Designing a minibinder against a Microviridae nonstructural protein

The target was a nonstructural protein from unclassified Microviridae.

Target sequence: MLLNAYSLYDQKALTYSPPFYCSAHGQAVRMVMDLANDSNTMVGRHPADFTLYCIGQFDDSVGGLLPAGVREHIADALTLVTAASRDFFGRPEAANYSEPERHPLNPTK

Starting binder sequence: SPYSPEERREFERRLQEIIERVEAGGDEPVSEADVAELRRIARENPAVDPVEIVERVIQSPRLKERMEEWVRRRQ

Predicted structure:
């Protein structure tokens, strides 16, 4: 069976993580989503720094790695943070209101 | 967890229809009408976890790019 190989790119460290393997992109997205929403992980503390790529495949029947010709962008970790998705879909946690400008010396009405 | 099998199927159908429509649009920007419909689907289905909707939306390269651009602008 072929598994997809994924890597998280850290744009601050300029490094790709050791690969991890899933049978489908949706599984990899879910794993990264769990990380992005967990403040005890580097991804959760710095989601803007991480990008999920598919970098190839692994054939578990022969133990062979097959590199991708071009890395496939799967998702930005920041997009997988629950607050960002709620903003995009228009489902904020707070009641509907206009965001006033806020500055200590220039309060709003 | 959906509130009923019928409601779940209708949610899936509406979401898939938008995804297919967006992907059929070629090089045109994702329409604001399609974004508004996504938001309406999310509002009308509060029992559906927003994470699940994201998982479906990013399967469309064009919707993924639209959402990622939105998120980046709000940083």
């Amino acid at each position: 069976m072929l598994l997809n190989a994924y890597s998280l790119y850290d744009q601050k460290a300029l490094t790709y993580s050791p690969p991890f393997y899933c049978s489908a992109h949706g599984q990899a997205v879910r794993m990264v989503m769990d990380l992005a929403n967990d403040s005890n992980t580097m991804v959760g503390r710095h989601p803007a720094d991480f990008t999920l790529y598919c970098i190839g495949q692994f054939d578990d029947s022969v133990g062979g790695l097959l590199p991708a010709g071009v890395r496939e962008h799967i998702a930005d970790a920041l997009t997988l943070v629950t607050a960002a998705s709620r903003d995009f879909f228009g489902r904020p946690e707070a009641a509907n209101y206009s965001e006033p400008e806020r500055h200590p010396l220039n309060p709003t009405k | 967890s959906p509130y009923s099998p019928e409601e779940r199927r209708e949610f899936e159908r509406r979401l898939q229809e938008i995804i297919e429509r967006v992907e059929a649009g070629g090089d045109e920007p994702v329409s604001e009408a399609d974004v508004a419909e996504l938001r309406r689907i999310a509002r009308e289905n509060p029992a559906v976890d927003p994470v699940e909707i994201v998982e479906r939306v990013i399967q469309s390269p064009r919707l993924k790019e639209r959402m990622e651009e939105w998120v980046r602008r709000r940083q």

Every effect reported here rests on an interface score from a structure prediction model, so structures and outcomes alike were computed, not measured.

The first design made the change V54→G in the binder's third helix and was predicted to bind far more weakly than the start. V54 had rested against S85 and F89 of the target, and with glycine there the model could not place the binder reliably. Glycine has no side chain to pack and also loosens helices, and either effect may have contributed. The start remained the incumbent, the best design so far.

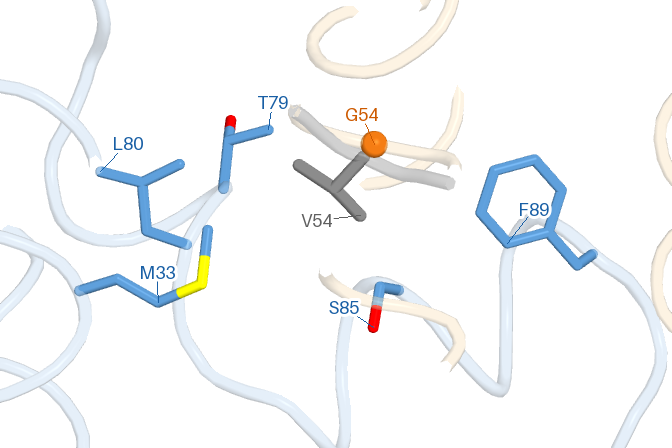
V54→G laid onto the earlier pose near target L80, S85 and F89, with the old side chain in gray, the new residue in orange and target residues in blue. Only one of the repeated predictions is pictured each time, with dashes for its possible hydrogen bonds; the discussion ignores those that don't recur across predictions.

At the same position, V54→L was predicted to strengthen binding greatly. Leucine kept the contact with target S85 but not the one with F89, and binder R74 lost its salt bridge to target D87. These contacts did not explain the gain, although a larger nonpolar side chain may have filled the space between the proteins better. This design became the incumbent.

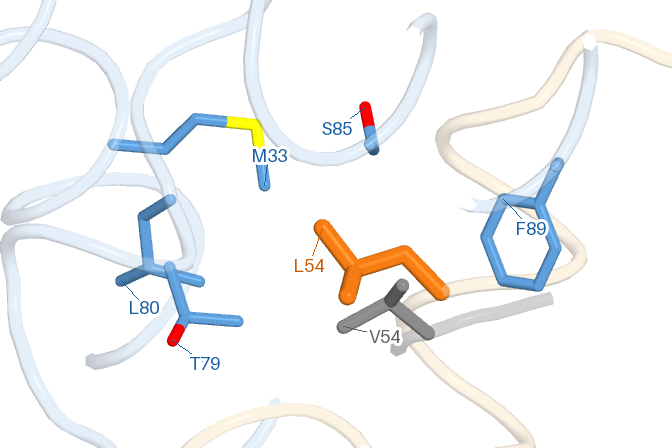
V54→L among target M33, T79, L80, S85 and F89.

Combining E55→Q in the third helix with M67→Y in the fourth made the binder much less likely to bind, by the model. E55 had formed a salt bridge with target R30, whereas neutral glutamine only grazed target M33. M67 had lain against target T79, S85 and F88; tyrosine gave up S85 and added a hydrogen bond to the T79 backbone. The binder shifted, gaining contacts through P50 and V51 while its V57 left target F89 and its K64 lost contacts with target H73. The missing charge, the bulky ring or both could have been responsible, and neither change was kept.

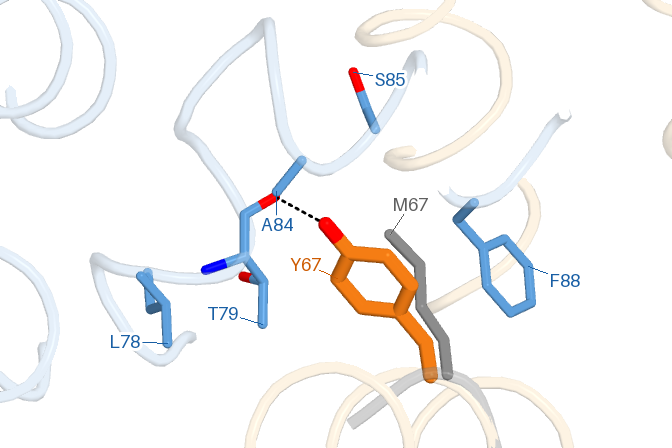
M67→Y near target T79, S85 and F88, with the old binder laid onto the new pose.

E44→I, in the second helix, was far inferior by the score and was dropped. E44 had made no steady contact with the target, yet the variant had no dependable bound pose, so lost contacts could not account for the result. One possibility is that isoleucine, which branches at its β carbon, suited the helix poorly.

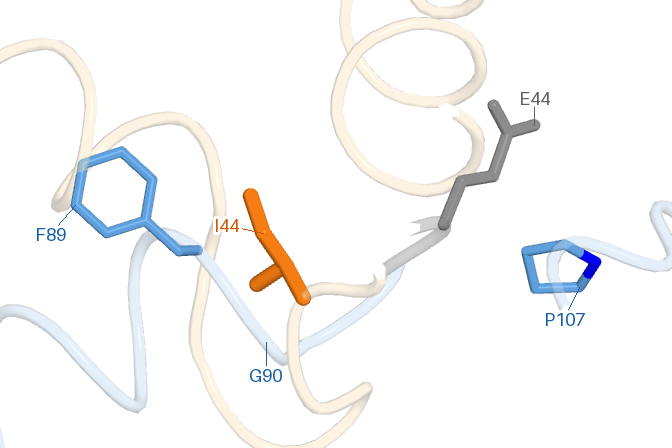
E44→I laid onto the earlier pose, with target F89, G90 and P107.

Earlier in that helix, E32→T was predicted to be severely damaging. This glutamate also lacked a steady partner on the target, and again the model could not settle on a complex. Threonine is β-branched too and may have disturbed the helix, but the contacts offered no explanation. The incumbent kept E32.

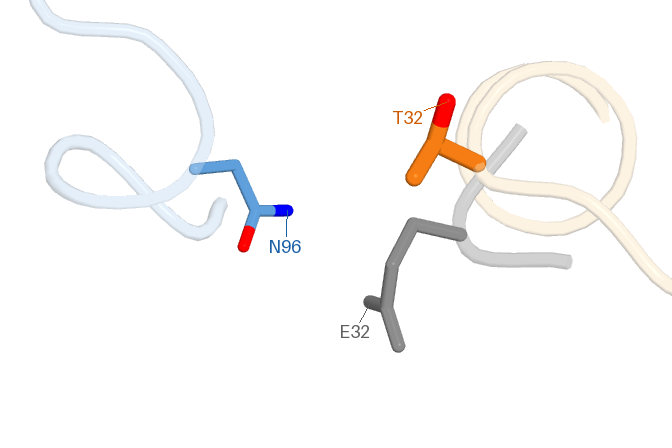
E32→T laid onto the earlier pose, with target N96.

The next design paired Y3→M, in the loop at the binder's N terminus, with I41→L in the second helix, and it was predicted to bind more tightly. Neither position touched the target steadily before or after. The only new interaction put binder R74 near the like charge of target R91, an unlikely source of benefit. An effect on the binder's own fold was plausible, though it could not be assigned to either change alone. Both joined L54 in the new incumbent.

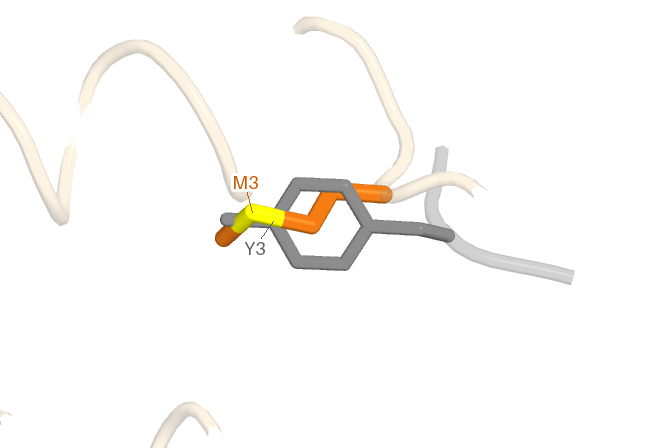
Y3→M, with no target residue close enough to be drawn.

R43→Q, also in the second helix, was predicted to be tolerated, with essentially no effect. Arginine had only brushed target R91 and P92. Glutamine lay against target G90 and hydrogen-bonded to its backbone, while binder I58 gained a contact with target L80. An exposed hydrogen bond often just replaces one to water, which may be why this one added so little. R43 stayed.

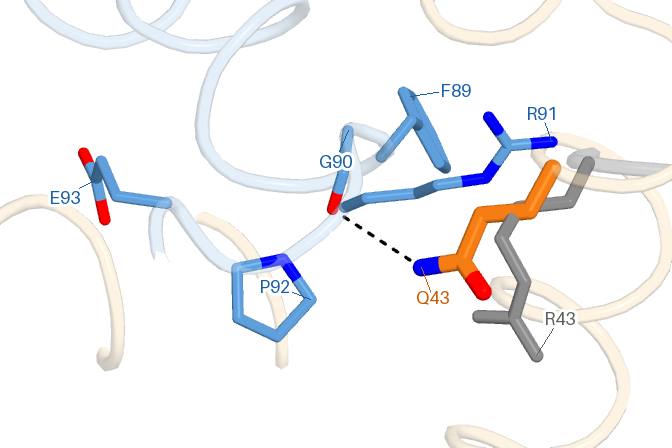
R43→Q beside target G90, R91 and P92.

With E68→K in the fourth helix, the binder was predicted to bind far more weakly. E68 had nestled against target D76 and T79 and hydrogen-bonded to the D76 backbone, despite the closeness of the two negative charges. Lysine might look like a better partner for an aspartate, but it left the binder without a reliable pose. The glutamate's hydrogen bond and fit probably outweighed any repulsion, and the change was discarded.

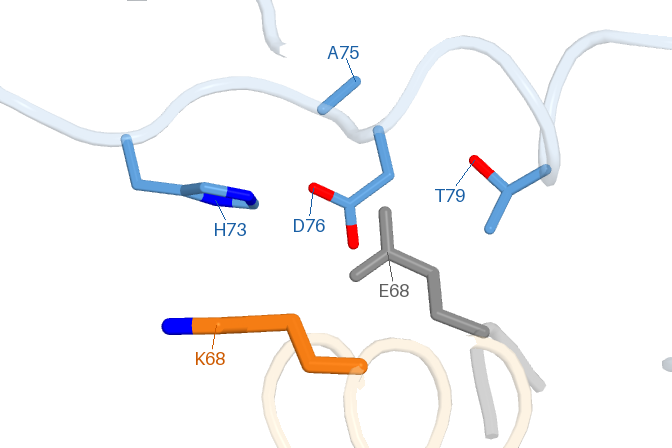
E68→K with target H73, A75, D76 and T79.

P50→S, in the third helix, left the design about as likely to bind, by the model. Proline had touched target S85 and F89; serine kept F89 and formed a hydrogen bond to target R91. The backbones of binder A42, N45 and V48 also bonded to R91, and binder R74 was no longer close to that like charge, but binder M67 lost its contact with target F89. The polar gains may have merely offset the lost packing. The incumbent was unchanged.

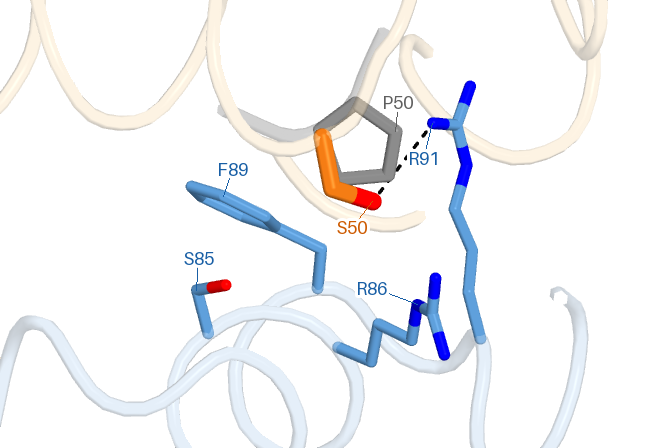
P50→S near target S85, R86, F89 and R91.

Together, R39→F in the second helix and E68→N in the fourth were predicted to weaken binding sharply. Each original residue had both touched a target residue and hydrogen-bonded to its backbone, R39 at F88 and E68 at D76. No trustworthy pose emerged for the variant. A phenylalanine side chain cannot make arginine's hydrogen bond, and asparagine has less reach than glutamate, so either could have done the harm. Neither was carried forward.

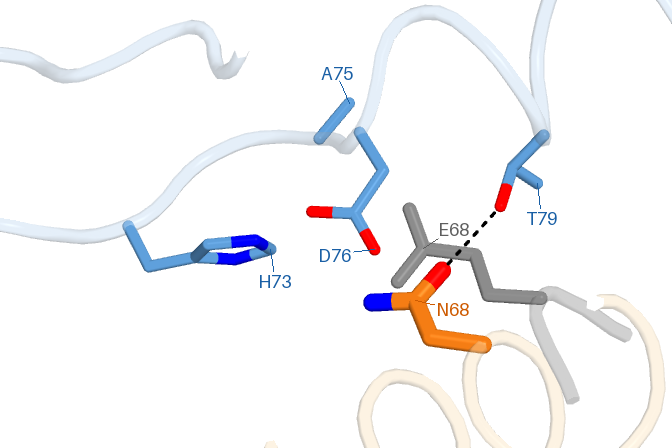
E68→N with target H73, A75, D76 and T79.

K64→S, in the fourth helix, made the design far less likely to bind, by the model. Lysine had reached a strand of the target, hydrogen-bonding to the backbone of H73 and I74 and also bonding to and lying against the H73 side chain. With serine the binder's placement became uncertain, presumably because so short a side chain could not span that gap. K64 was retained.

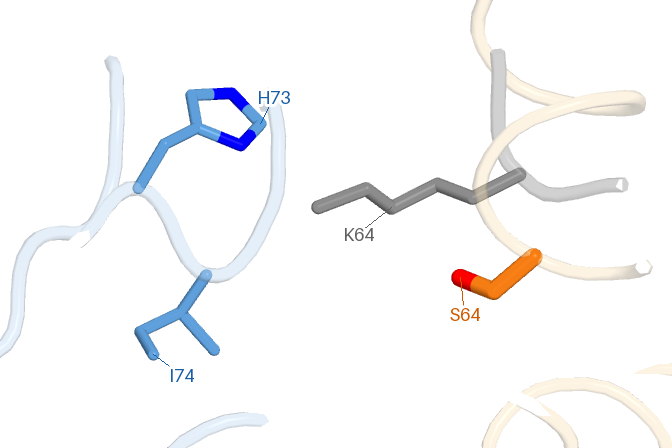
K64→S beside target H73 and I74.

Two residues along, R66→Y was superior by the score. Arginine had made only glancing contact with target F88, whereas tyrosine packed against it. An aromatic ring offers a broad surface to a phenylalanine, and this one probably helped enclose a side chain already contacted by binder R39, M67 and W70. The incumbent now carried Y66 along with M3, L41 and L54.

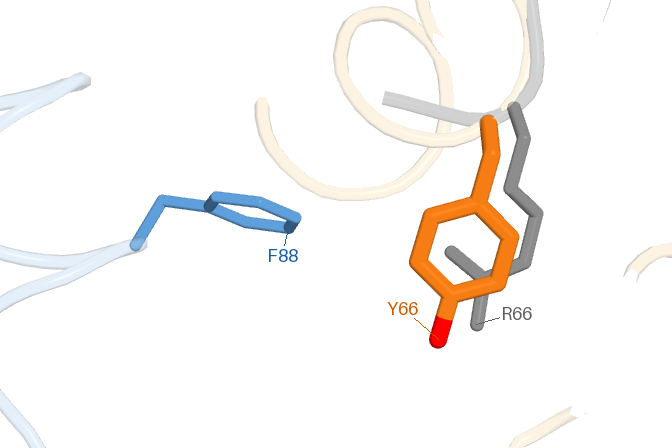
R66→Y beside target F88.

A design with V51→L in the third helix and E68→H in the fourth was predicted to bind more weakly. Leucine kept valine's contact with target M33 and added T82. Histidine preserved the backbone hydrogen bond to target D76 and the packing with D76 and T79, and also reached H73 and A75. Other contacts formed elsewhere, but binder K64 lost its bond to the target I74 backbone, binder I58 left target A75, and binder M67 left target S85. Those losses may have outweighed the additions, though the two changes could not be judged separately. Both were set aside.

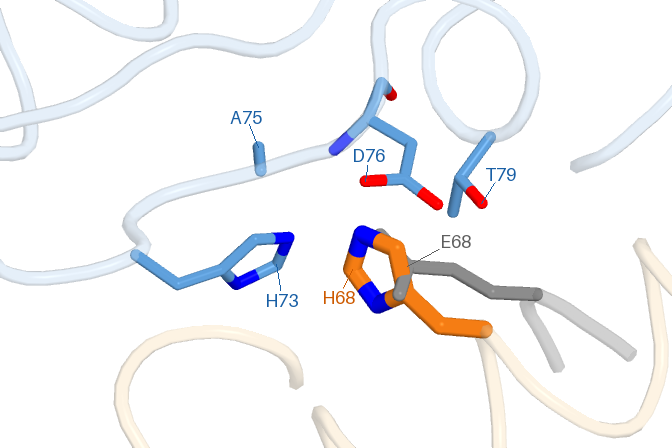
E68→H with target H73, A75, D76 and T79.

Back in the second helix, E44→M was level with the incumbent by the score and was not adopted. Methionine, like glutamate, found no steady partner on the target. Elsewhere, binder K64 gained packing with target I74 and binder P50 lost it with target S85. The contrast with E44→I suggested that the negative charge was dispensable and that isoleucine's shape had been the difficulty.

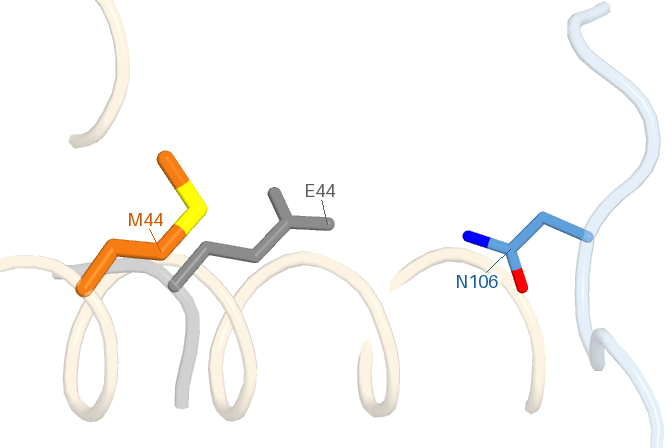
E44→M with target N106.

The pair E44→L and K64→R was predicted to bind about as tightly as the incumbent, which stayed in place. L44 made no steady target contact, and its apparent tolerance fitted the idea that β-branching was the problem there. R64 still lay against target H73 and bonded to its backbone, but lacked lysine's bonds to the H73 side chain and the I74 backbone. Binder E68 picked up a hydrogen bond and packing with H73, perhaps in compensation. Unlike serine, a long, positive side chain seemed able to hold the target strand.

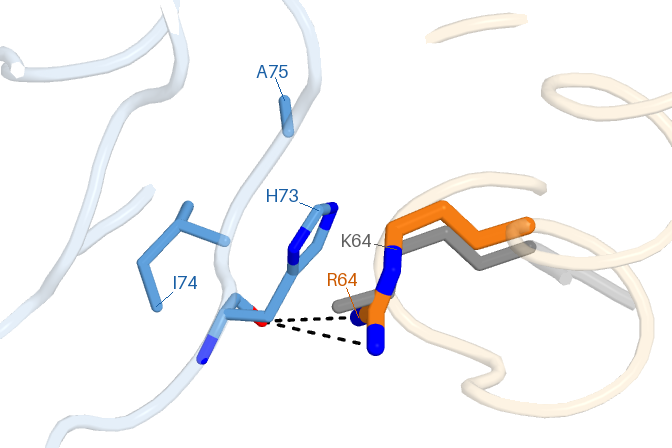
K64→R beside target H73, I74 and A75.

N45→F, in the loop after the second helix, was predicted neither to strengthen nor to weaken binding appreciably. Asparagine had no steady target contact, and phenylalanine engaged target R91 only through a hydrogen bond from its own backbone. The ring apparently found no target surface to cover, and the incumbent kept N45.

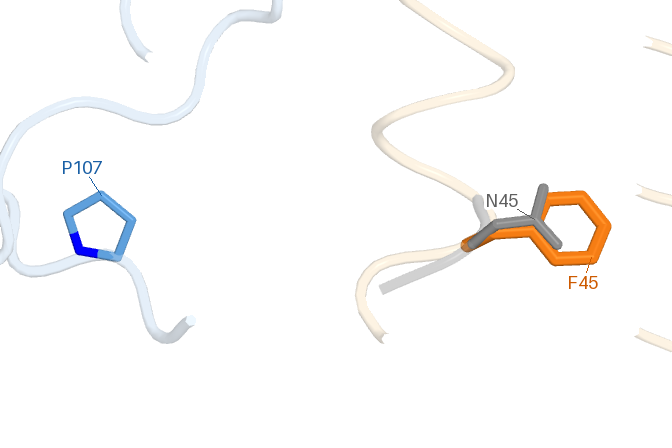
N45→F with target P107.

In the fourth helix, W70→L was predicted to be highly damaging. Tryptophan had spanned target D87 and F88, while leucine reached only F88, and binder I58 traded target A75 for V29. Nonpolar character alone was seemingly not enough here, and the breadth of the indole ring probably mattered. W70 remained.

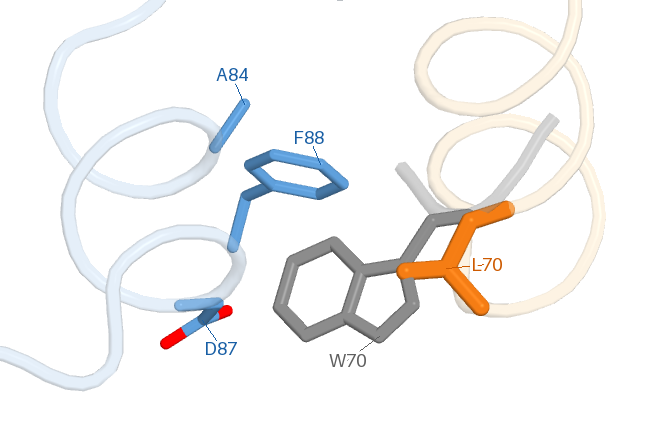
W70→L near target A84, D87 and F88.

The adjacent changes I53→P and L54→N, in the third helix, gave a design that was far inferior by the score. I53 had rested on target F89, and L54 on target L80 and S85, but the variant could not be positioned with confidence. Proline tends to break helices, and asparagine is costly to bury among nonpolar groups, so either or both may have undone this surface. Neither was kept.

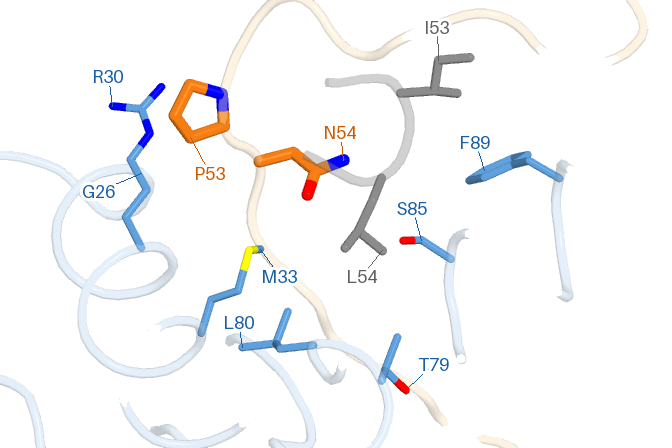
L54→N and I53→P laid onto the earlier pose, near target M33, L80, S85 and F89.

V71→L, in the fourth helix, was predicted to weaken binding and was not adopted. Valine had touched target L78 and A84, whereas leucine kept A84 and exchanged L78 for T79. Binder I58 also lost target A75, and binder K64 moved its packing from target H73 to I74. The longer side chain may have nudged the helix out of its preferred fit, a reminder that the substitution favored at position 54 need not suit another site.

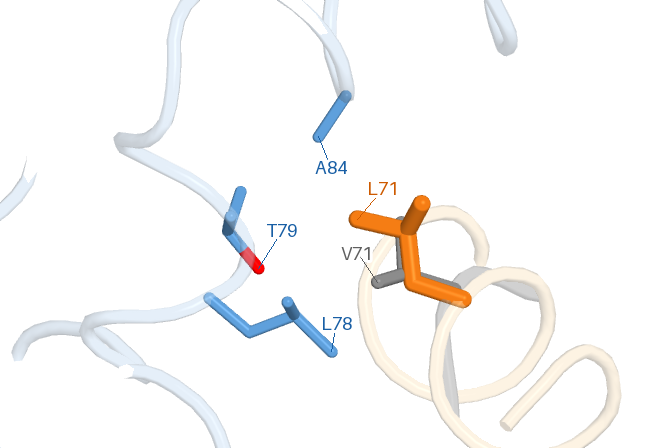
V71→L near target L78, T79 and A84, with the old binder laid onto the new pose.

The best design overall carried Y3→M, I41→L, V54→L and R66→Y. It was predicted to bind far more tightly than the start, and its interface was modelled with confidence.

Final binder sequence: SPMSPEERREFERRLQEIIERVEAGGDEPVSEADVAELRRLARENPAVDPVEILERVIQSPRLKEYMEEWVRRRQ

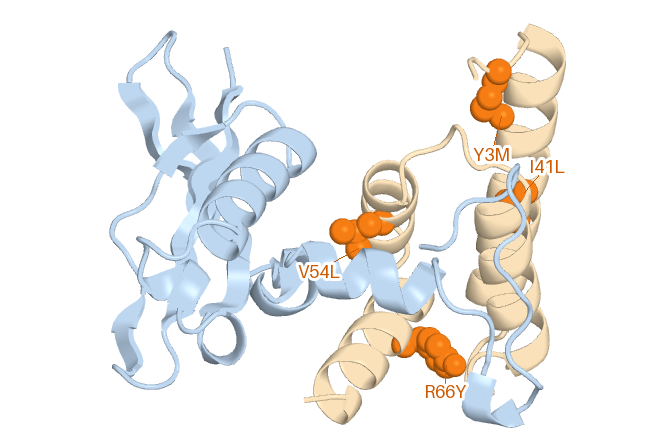
The whole final complex, with the target in pale blue, the binder in pale orange and the side chains that differ from the start as orange spheres.

For this target, the predictions favor a binder that covers the helical region from L78 to F89 with well-sized nonpolar side chains. That means leucine at binder position 54 against target L80 and S85, valine at 71 against L78 and A84, and large aromatic residues, Y66 and W70, around target F88. Binder M67 also lies in this patch, and binder L38, A42, P50, I53 and V57 surround target F89, with serine an acceptable substitute at 50. Away from the interface, M3 and L41 are favored as a pair.

Around that core, the predictions favor long polar side chains that reach the target's backbone: lysine, or possibly arginine, at 64 for the strand at H73, and glutamate at 68 for D76 despite their like charges. Binder R39, bonded to the target F88 backbone, and binder E55, paired with target R30, appear worth keeping, although they, like I53 and M67, were changed only in combination. The predictions argue against glycine at 54, much smaller side chains at 64 or 70, a reversed charge at 68 and extra length at 71. They also disfavor the β-branched T32 and I44, even though the glutamates at those positions made no steady contact with the target.